The starting design was an antibody Fv directed at a DUF3862 domain-containing protein from Lacticaseibacillus pantheris.

Target sequence: MKTDRKNDITLDAYNKITTSTSYDDVNKQLGEPNSINESVFSGTTTLIAVYMNKDMTQFATITFTNNAVSSKTETNLK

Starting design: VH: EVQLVQSGAEVKKPGASVKVSCKASGFTFTSGRIHWVRQRPGQGLEWIGWIYPGDGDTMFDPKFQGKARITVDASISTAYLELSRLRSDDTAVYYCSRFILDYWGQGTLVTVSS VL: AVVMTQTPLSLPVTLGQPASISCKSSQSLRANEGIVNLNWFQQRPGQSPKRLIYLTYIRDSGVPDRFSGSGSGTDFTLKISRVEAEDLGVYYCWQGMYKPPTFGQGTKLEIK

Computed backbone of the complex, before any changes:
Amino acid sequence: MKTDRKNDITLDAYNKITTSTSYDDVNKQLGEPNSINESVFSGTTTLIAVYMNKDMTQFATITFTNNAVSSKTETNLK
Amino acid sequence: EVQLVQSGAEVKKPGASVKVSCKASGFTFTSGRIHWVRQRPGQGLEWIGWIYPGDGDTMFDPKFQGKARITVDASISTAYLELSRLRSDDTAVYYCSRFILDYWGQGTLVTVSS
Amino acid sequence: AVVMTQTPLSLPVTLGQPASISCKSSQSLRANEGIVNLNWFQQRPGQSPKRLIYLTYIRDSGVPDRFSGSGSGTDFTLKISRVEAEDLGVYYCWQGMYKPPTFGQGTKLEIK
Repeated sequence: MKTDRKNDITLDAYNKITTSTSYDDVNKQLGEPNSINESVFSGTTTLIAVYMNKDMTQFATITFTNNAVSSKTETNLK
Repeated sequence: EVQLVQSGAEVKKPGASVKVSCKASGFTFTSGRIHWVRQRPGQGLEWIGWIYPGDGDTMFDPKFQGKARITVDASISTAYLELSRLRSDDTAVYYCSRFILDYWGQGTLVTVSS
Repeated sequence: AVVMTQTPLSLPVTLGQPASISCKSSQSLRANEGIVNLNWFQQRPGQSPKRLIYLTYIRDSGVPDRFSGSGSGTDFTLKISRVEAEDLGVYYCWQGMYKPPTFGQGTKLEIK
């Protein structure tokens, strides 16, 4: 279910997310994402999860390839 | 399953006030932001303001300051837009939407005519 | 307030051909490196707006992959790789990086 987050994430928490961390483990660290987009192409699952603060200018986008962090970006996290 | 259901059309005279409702279901109302958006006949979308139901924080586009009020009744998961001192150019469809505008109500036509 | 300027205001297209809609902001939307809160909406005649793209490039669930978003700084683009008849309507951008958040004025997609 996609909603605004109850708890804001920090730049420090974002920085601790490493390549290959699972989706569930990221969510244990950051809480539930506000949205996800999942696609499967040639047996590869790509999931994009967005973690957005109450201030909607502050968010992280984390991409998972086959359930493992493959890339991450952040905007305005403190 | 997320739904935003708005109150029915209104016809008002200049100088009157109107209160439009937006009843939410399918998500935790107090954790999501509700926006109000105006669309005058044949024109584009105009953002009016938002409320964060969890703490009552609001923000408005300056051109709606003093014209619009946004409130909530969390016990019935409902947001309200109140417009005061109506003029004919307030005639529009008014939409509610949540979060970063991912779900929209069906719109409420408010007609202001003498 | 940040002004979002869409071009063109009217876009006649031939079915099956690509279309591109521009949205330019009066100030850079970037606060640091990263993706910005810039979003695209479709409004079909007589309907409520529907979000297509959020956070610059992410397609909403159920949006066909012929739609894509891109851009940074002041320049953002919505592309439709092959226009279909159901794409008729008005397209809006909306920025959530500066207060107040603001819509572009809209681009009407018309089938030739």

Every structure and binding outcome here was predicted, not measured. Residues are numbered sequentially along each chain, without an antibody numbering scheme.

Heavy-chain R33 formed a salt bridge with target D4, as heavy-chain D55 and D57 did with target K54. Light-chain L55 lay on a hydrophobic patch of target V50, M52 and F59, while light-chain W94 and P101 met target M56. The first light-chain loop hydrogen-bonded to target M56, T75 and N76. Each variant was compared with the baseline, the best design up to that point.

## Variant 1: light-chain 32

With N to L at light-chain position 32, predicted affinity decreased sharply. The asparagine had hydrogen-bonded to the backbone of target N76. Leucine, whose side chain cannot make that bond, found no lasting partner, and light-chain M97 left target T57. The amide probably helped anchor the loop.

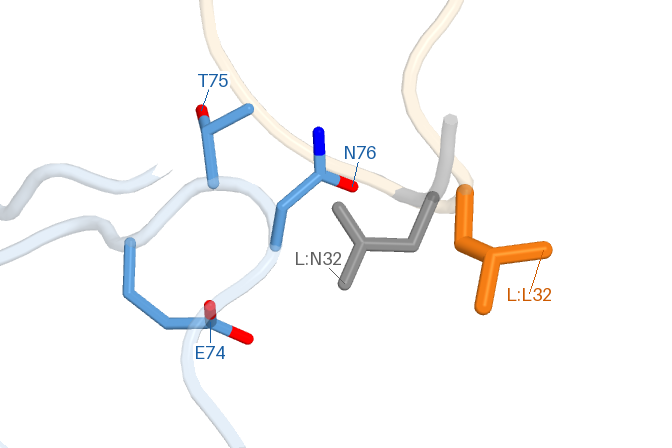
Light-chain N to L at position 32, with the old side chain gray, the new one orange, and target E74, T75 and N76 blue. Each close-up shows one of several predicted models, with close polar atoms joined by dashes; the text follows the consensus of the predictions, so the two can differ.

## Variant 2: light-chain 31

In the variant with A to V at light-chain position 31, the modelled hold was weaker. Alanine had only grazed target N76, whereas valine met target M52 and M56 in a different binding pose. The new hydrophobic contacts apparently did not make up for leaving the original arrangement.

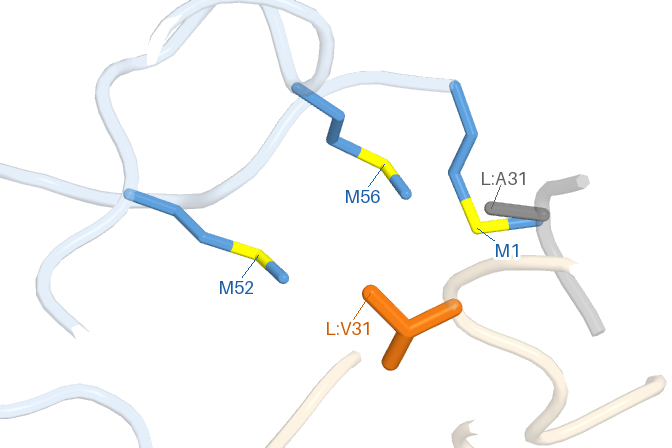
Light-chain A to V at position 31 near target M52 and M56, with the old binder superimposed on the new pose.

## Variant 3: heavy-chain 99 and light-chain 55

Changing F to I at heavy-chain position 99 and L to K at light-chain position 55 seemed to hurt predicted binding badly. The phenylalanine had touched target N34, and the leucine target V50, M52 and F59. The variant could not be placed reliably. A charge on that hydrophobic patch was a plausible cause, though neither change was tested alone.

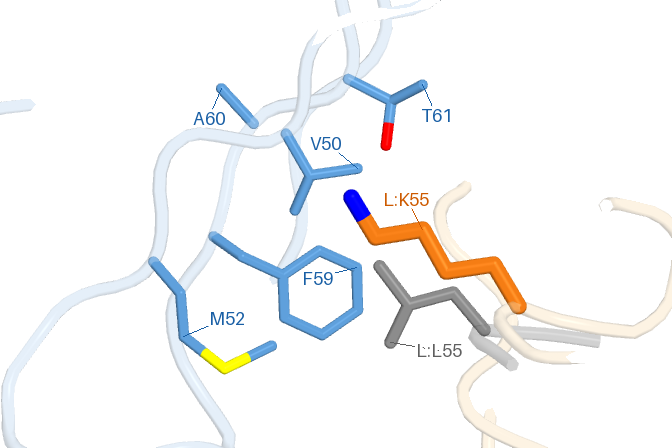
Light-chain L to K at position 55, overlaid on the earlier pose near target V50, M52 and F59.

## Variant 4: light-chain 55

With L to F at light-chain position 55, computed affinity fell far below the baseline. The ring kept leucine's partners, target V50, M52 and F59, but light-chain hydrogen bonds to target T75 and M56 disappeared. Its bulk may have displaced the neighbouring loop, a cost that a new salt bridge from light-chain K99 to target D55 did not offset.

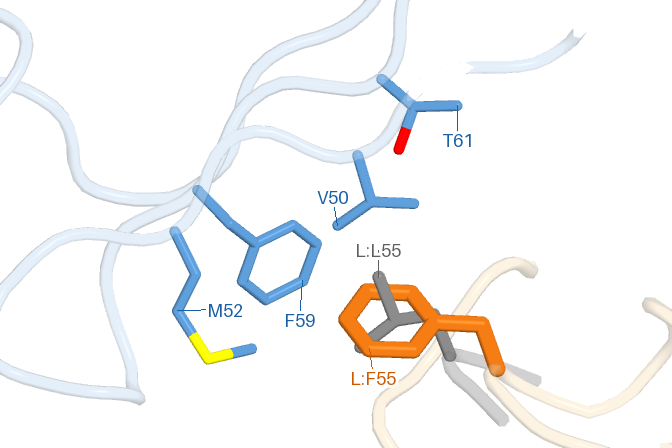
Light-chain L to F at position 55 beside target V50, M52 and F59.

## Variant 5: light-chain 34

After G to Y at light-chain position 34, the predicted hold was much weaker. Glycine had made only glancing contact with target T75, and with tyrosine no dependable pose emerged. The loop may have needed glycine's small size or its unusual backbone freedom.

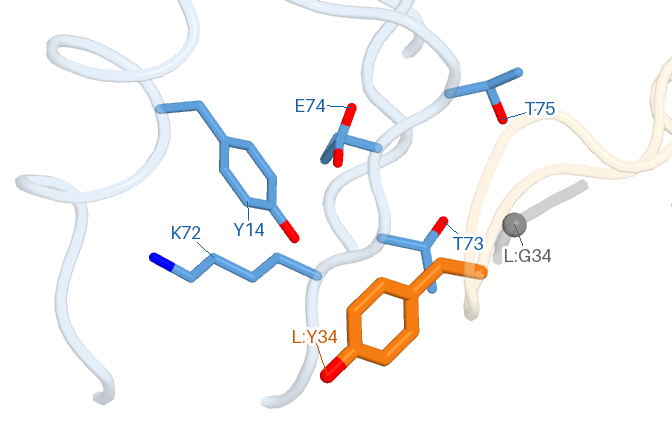
Light-chain G to Y at position 34, overlaid on the earlier pose near target T73, E74 and T75.

## Variant 6: light-chain 34

The change of G to N at light-chain position 34 was predicted to hurt greatly. The binder adopted another pose, and where glycine had brushed target T75, asparagine made no consistent contact. Two quite different replacements thus suggested that glycine supported the loop's shape.

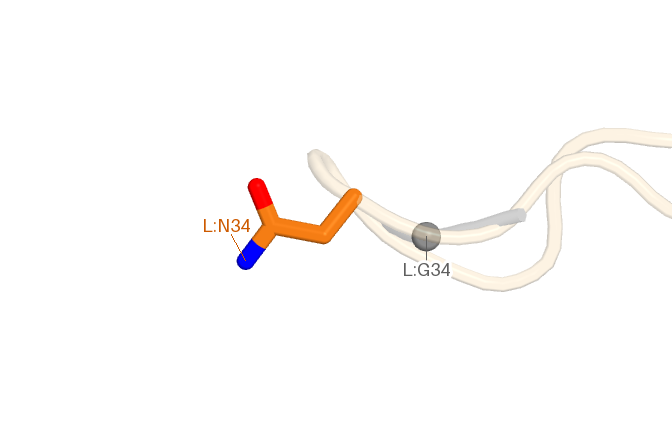
Light-chain G to N at position 34, with the old binder superimposed on the new pose and no target residue near enough to draw.

## Variant 7: heavy-chain 99 and light-chain 35

With F to Y at heavy-chain position 99 and I to F at light-chain position 35, expected affinity decreased. Tyrosine still touched target N34, and the new phenylalanine kept the backbone hydrogen bond to target T75 while reaching T61. Light-chain M97 lost target T57, but other contacts formed, leaving no clear explanation.

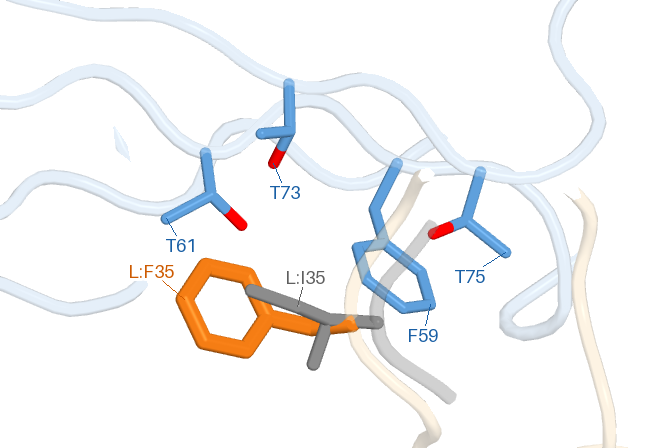
Light-chain I to F at position 35 beside target F59, T61 and T75.

## Variant 8: heavy-chain 52 and 55

In the heavy-chain variant with Y to E at position 52 and D to W at position 55, the modelled hold was weaker. Both new residues touched target K54, but position 52 lost target D4, and the salt bridges from heavy-chain D55 and D57 to K54 were gone. Simple contact was probably a poor substitute for charge pairing.

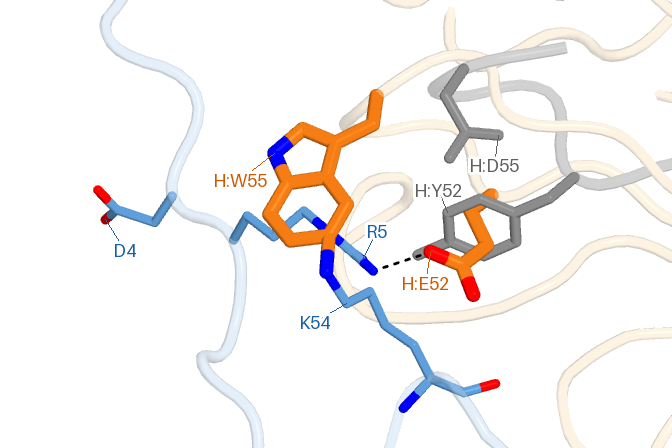
Heavy-chain Y to E at position 52 and D to W at position 55, near target D4 and K54.

## Variant 9: light-chain 55 and 97

The light-chain changes L to M at position 55 and M to Q at position 97 seemed to hurt predicted binding severely. Position 55 kept target V50 and F59 but lost M52, and glutamine only skimmed target T57, where methionine had rested. Light-chain N37 also lost its hydrogen bond to target M56. Either change could have loosened the fit.

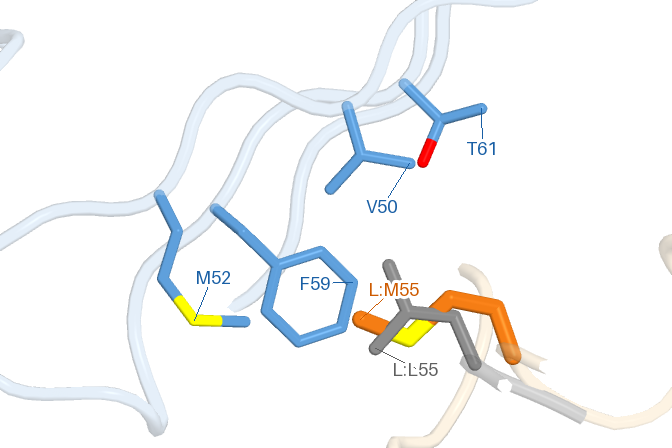
Light-chain L to M at position 55 beside target V50, M52 and F59.

## Variant 10: heavy-chain 52 and light-chain 35

With Y to H at heavy-chain position 52 and I to P at light-chain position 35, predicted affinity increased, and both changes entered the baseline. Histidine kept target K54 but not D4, and heavy-chain D57 lost its salt bridge. Proline preserved the backbone hydrogen bond to target T75 and added contact with F59 and T73, while light-chain R30 gained hydrogen bonds to target E74 and T75. Proline may have stiffened the loop usefully, but its share could not be separated from histidine's.

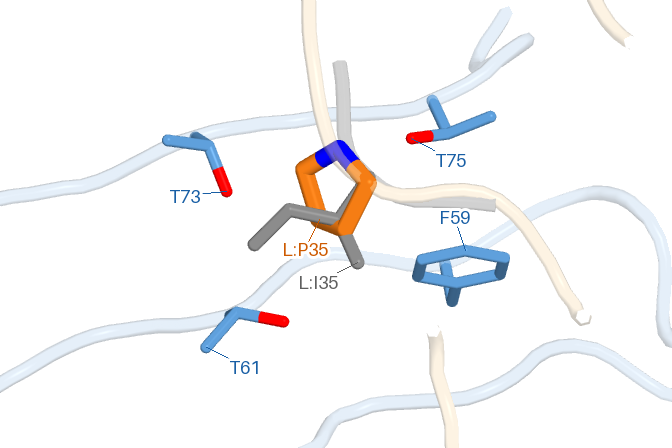
Light-chain I to P at position 35 beside target F59, T73 and T75.

## Variant 11: heavy-chain 32

After G to N at heavy-chain position 32, the computed hold was stronger, and the change was kept. Like glycine, asparagine scarcely reached target D4. The benefit was probably indirect, since heavy-chain F99 gained contact with target N34 and M52 relative to the baseline, as did light-chain Y54 with target V50.

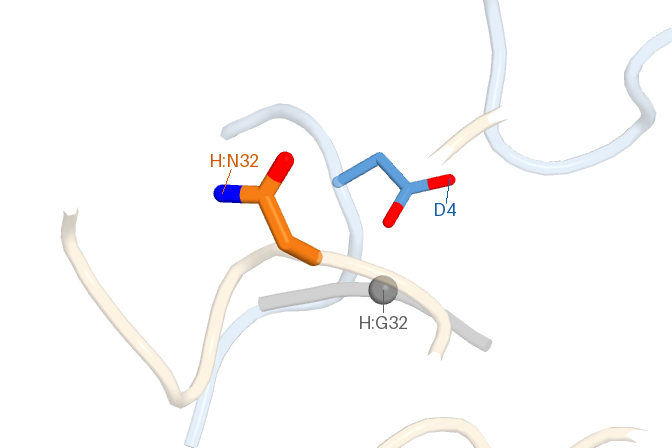
Heavy-chain G to N at position 32 near target D4.

## Variant 12: light-chain 97

Changing M to N at light-chain position 97 was predicted to do considerable harm. Methionine had rested against target T57, which the shorter, polar asparagine hardly reached. Heavy-chain I100 also lost target M56, and light-chain Y54 lost target V50. As with glutamine earlier, an amide seemed a poor replacement for a flexible hydrophobic side chain.

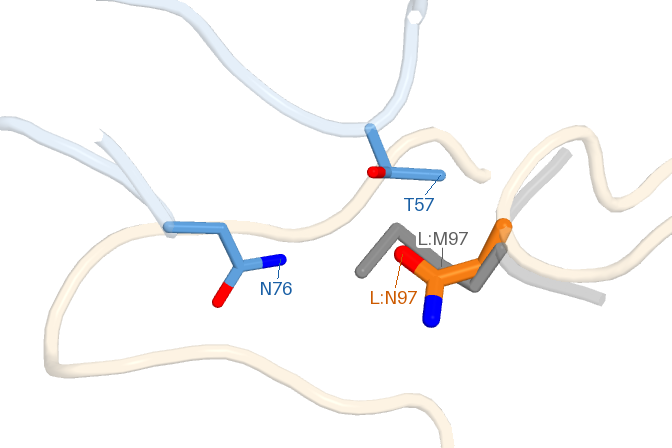
Light-chain M to N at position 97 near target T57 and N76.

## Variant 13: heavy-chain 31 and light-chain 37

With S to R at heavy-chain position 31 and N to Y at light-chain position 37, modelled affinity dropped steeply. Serine had lightly touched target K2, T3 and D4, and asparagine had hydrogen-bonded to the backbone of target M56. No trustworthy pose remained, perhaps because that bond was removed or because either larger residue crowded the interface.

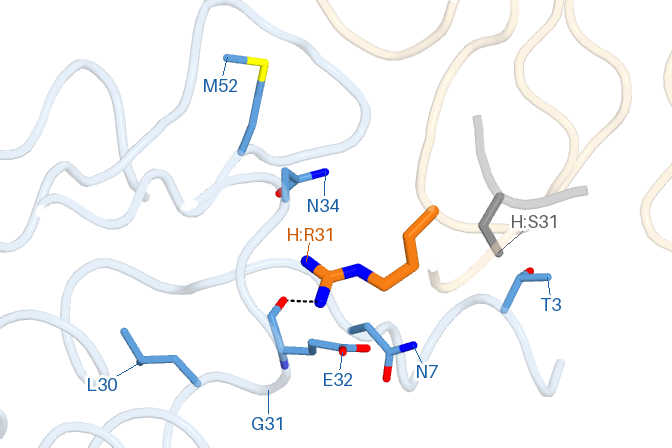
Heavy-chain S to R at position 31 with target T3, E32 and N34.

## Variant 14: light-chain 55

In the variant with L to W at light-chain position 55, the expected hold was far weaker. Tryptophan kept target V50 and F59 but lost M52. The pose shifted, giving the heavy chain contacts near the target's N terminus while separating heavy-chain F99 from target N34 and heavy-chain I100 from target M56. Like phenylalanine, tryptophan appeared too bulky here.

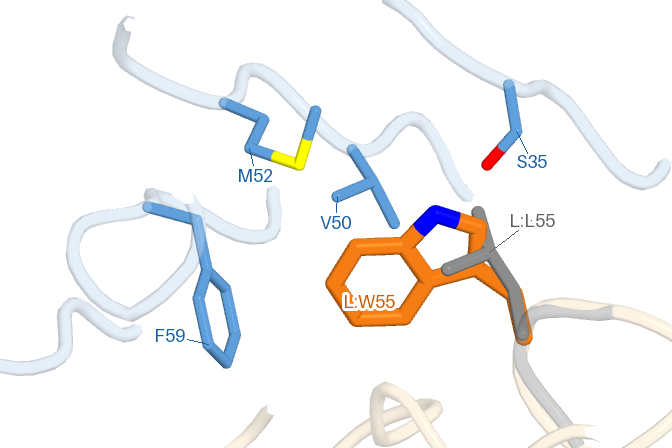
Light-chain L to W at position 55 near target V50, M52 and F59, with the old binder superimposed on the new pose.

## Variant 15: heavy-chain 99 and light-chain 94

The changes F to H at heavy-chain position 99 and W to V at light-chain position 94 seemed to hurt computed binding greatly. Phenylalanine had lain against target N34 and M52, and tryptophan against target M56. The variant's placement was uncertain. Both changes reduced hydrophobic surface facing the target's methionines, so either might have been responsible.

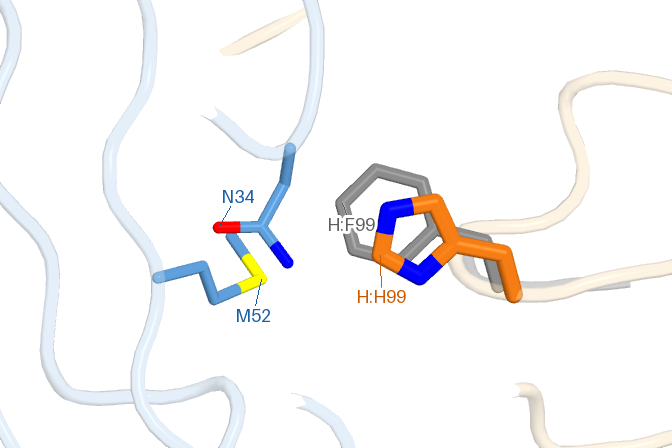
Heavy-chain F to H at position 99, overlaid on the earlier pose near target N34 and M52.

## Variant 16: heavy-chain 31 and light-chain 101

With S to A at heavy-chain position 31 and P to I at light-chain position 101, predicted affinity decreased. Alanine's backbone hydrogen-bonded to that of target D4, which serine had only brushed, and isoleucine kept proline's contact with target M56. These contacts did not account for the decline.

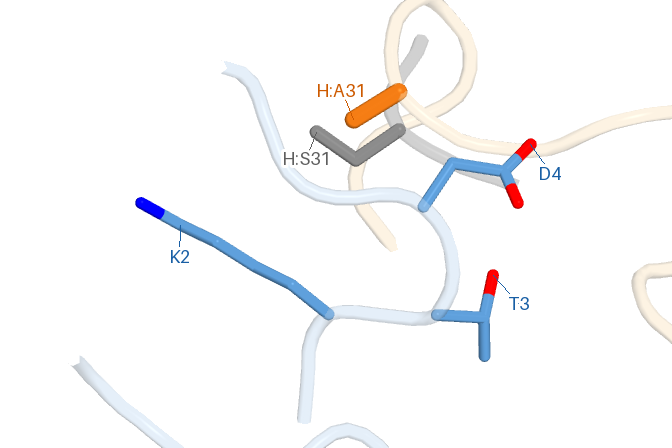
Heavy-chain S to A at position 31 beside target K2, T3 and D4.

## Variant 17: heavy-chain 100

After I to W at heavy-chain position 100, the modelled hold was much weaker. Isoleucine had touched target M52 and M56, whereas tryptophan met V50 and M52. Light-chain Y54 lost target N37 and V50, and light-chain P35 lost target F59. The large ring probably made room at its neighbours' expense.

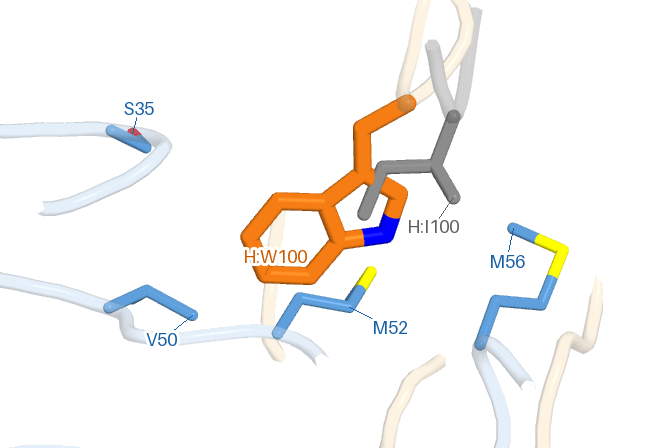
Heavy-chain I to W at position 100 beside target V50, M52 and M56.

## Variant 18: heavy-chain 33

The change of R to N at heavy-chain position 33 seemed to help predicted binding and was carried forward. Asparagine kept arginine's hydrogen bond to the backbone of target K54 but gave up contact with M56. The pose shifted, and hydrogen bonds formed from heavy-chain T28 to target E32 and from heavy-chain S31 and N32 to target N34. The shorter side chain may have let this loop settle closer, outweighing losses such as light-chain P35's contact with target F59.

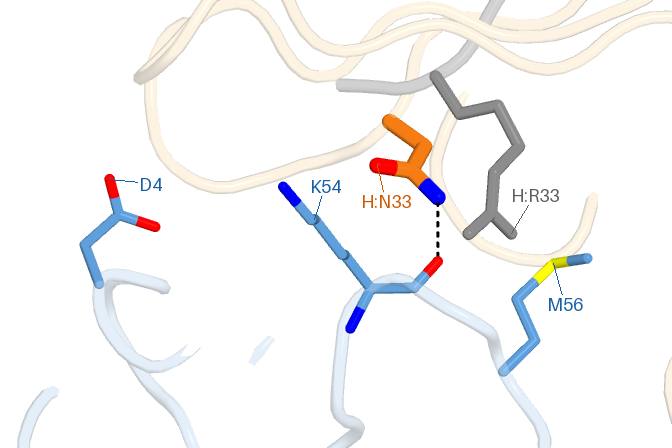
Heavy-chain R to N at position 33 near target D4, K54 and M56.

## The resulting design

Variant 18 was the best overall, with a confidently modelled interface and far better predicted binding than the start. It carried heavy-chain G to N at position 32, R to N at position 33 and Y to H at position 52, plus light-chain I to P at position 35.

Final design: VH: EVQLVQSGAEVKKPGASVKVSCKASGFTFTSNNIHWVRQRPGQGLEWIGWIHPGDGDTMFDPKFQGKARITVDASISTAYLELSRLRSDDTAVYYCSRFILDYWGQGTLVTVSS VL: AVVMTQTPLSLPVTLGQPASISCKSSQSLRANEGPVNLNWFQQRPGQSPKRLIYLTYIRDSGVPDRFSGSGSGTDFTLKISRVEAEDLGVYYCWQGMYKPPTFGQGTKLEIK

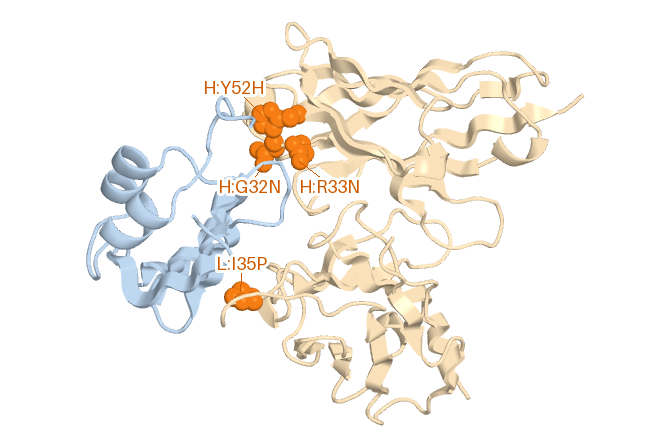
The whole final complex, with the target pale blue, the binder pale orange and the side chains that differ from the start as orange spheres.

## What the target wanted

The predictions favored closely fitted hydrophobic side chains over target V50, M52, M56 and F59, supplied by heavy-chain F99 and I100 and light-chain L55, W94 and P101. The evidence was clearest for medium-sized aliphatic residues at light-chain 55 and heavy-chain 100, since the others were changed only in pairs.

Around that core, they favored polar partners. Heavy-chain D55 and D57 paired with target K54, heavy-chain asparagines at 32 and 33 bonded to target N34 and K54, and light-chain N32 and N37 bonded to the target backbone at N76 and M56. Light-chain P35 held target T75 through its own backbone, though it was favored only in combination with heavy-chain H52.

The predictions argued against aromatic bulk at light-chain 55 or heavy-chain 100, leucine in place of light-chain N32, and giving up the acidic partners of target K54. They also favored keeping light-chain G34 and M97, although neither was a main contact in the final complex. Added contacts generally did not pay when they came at the expense of the existing fit.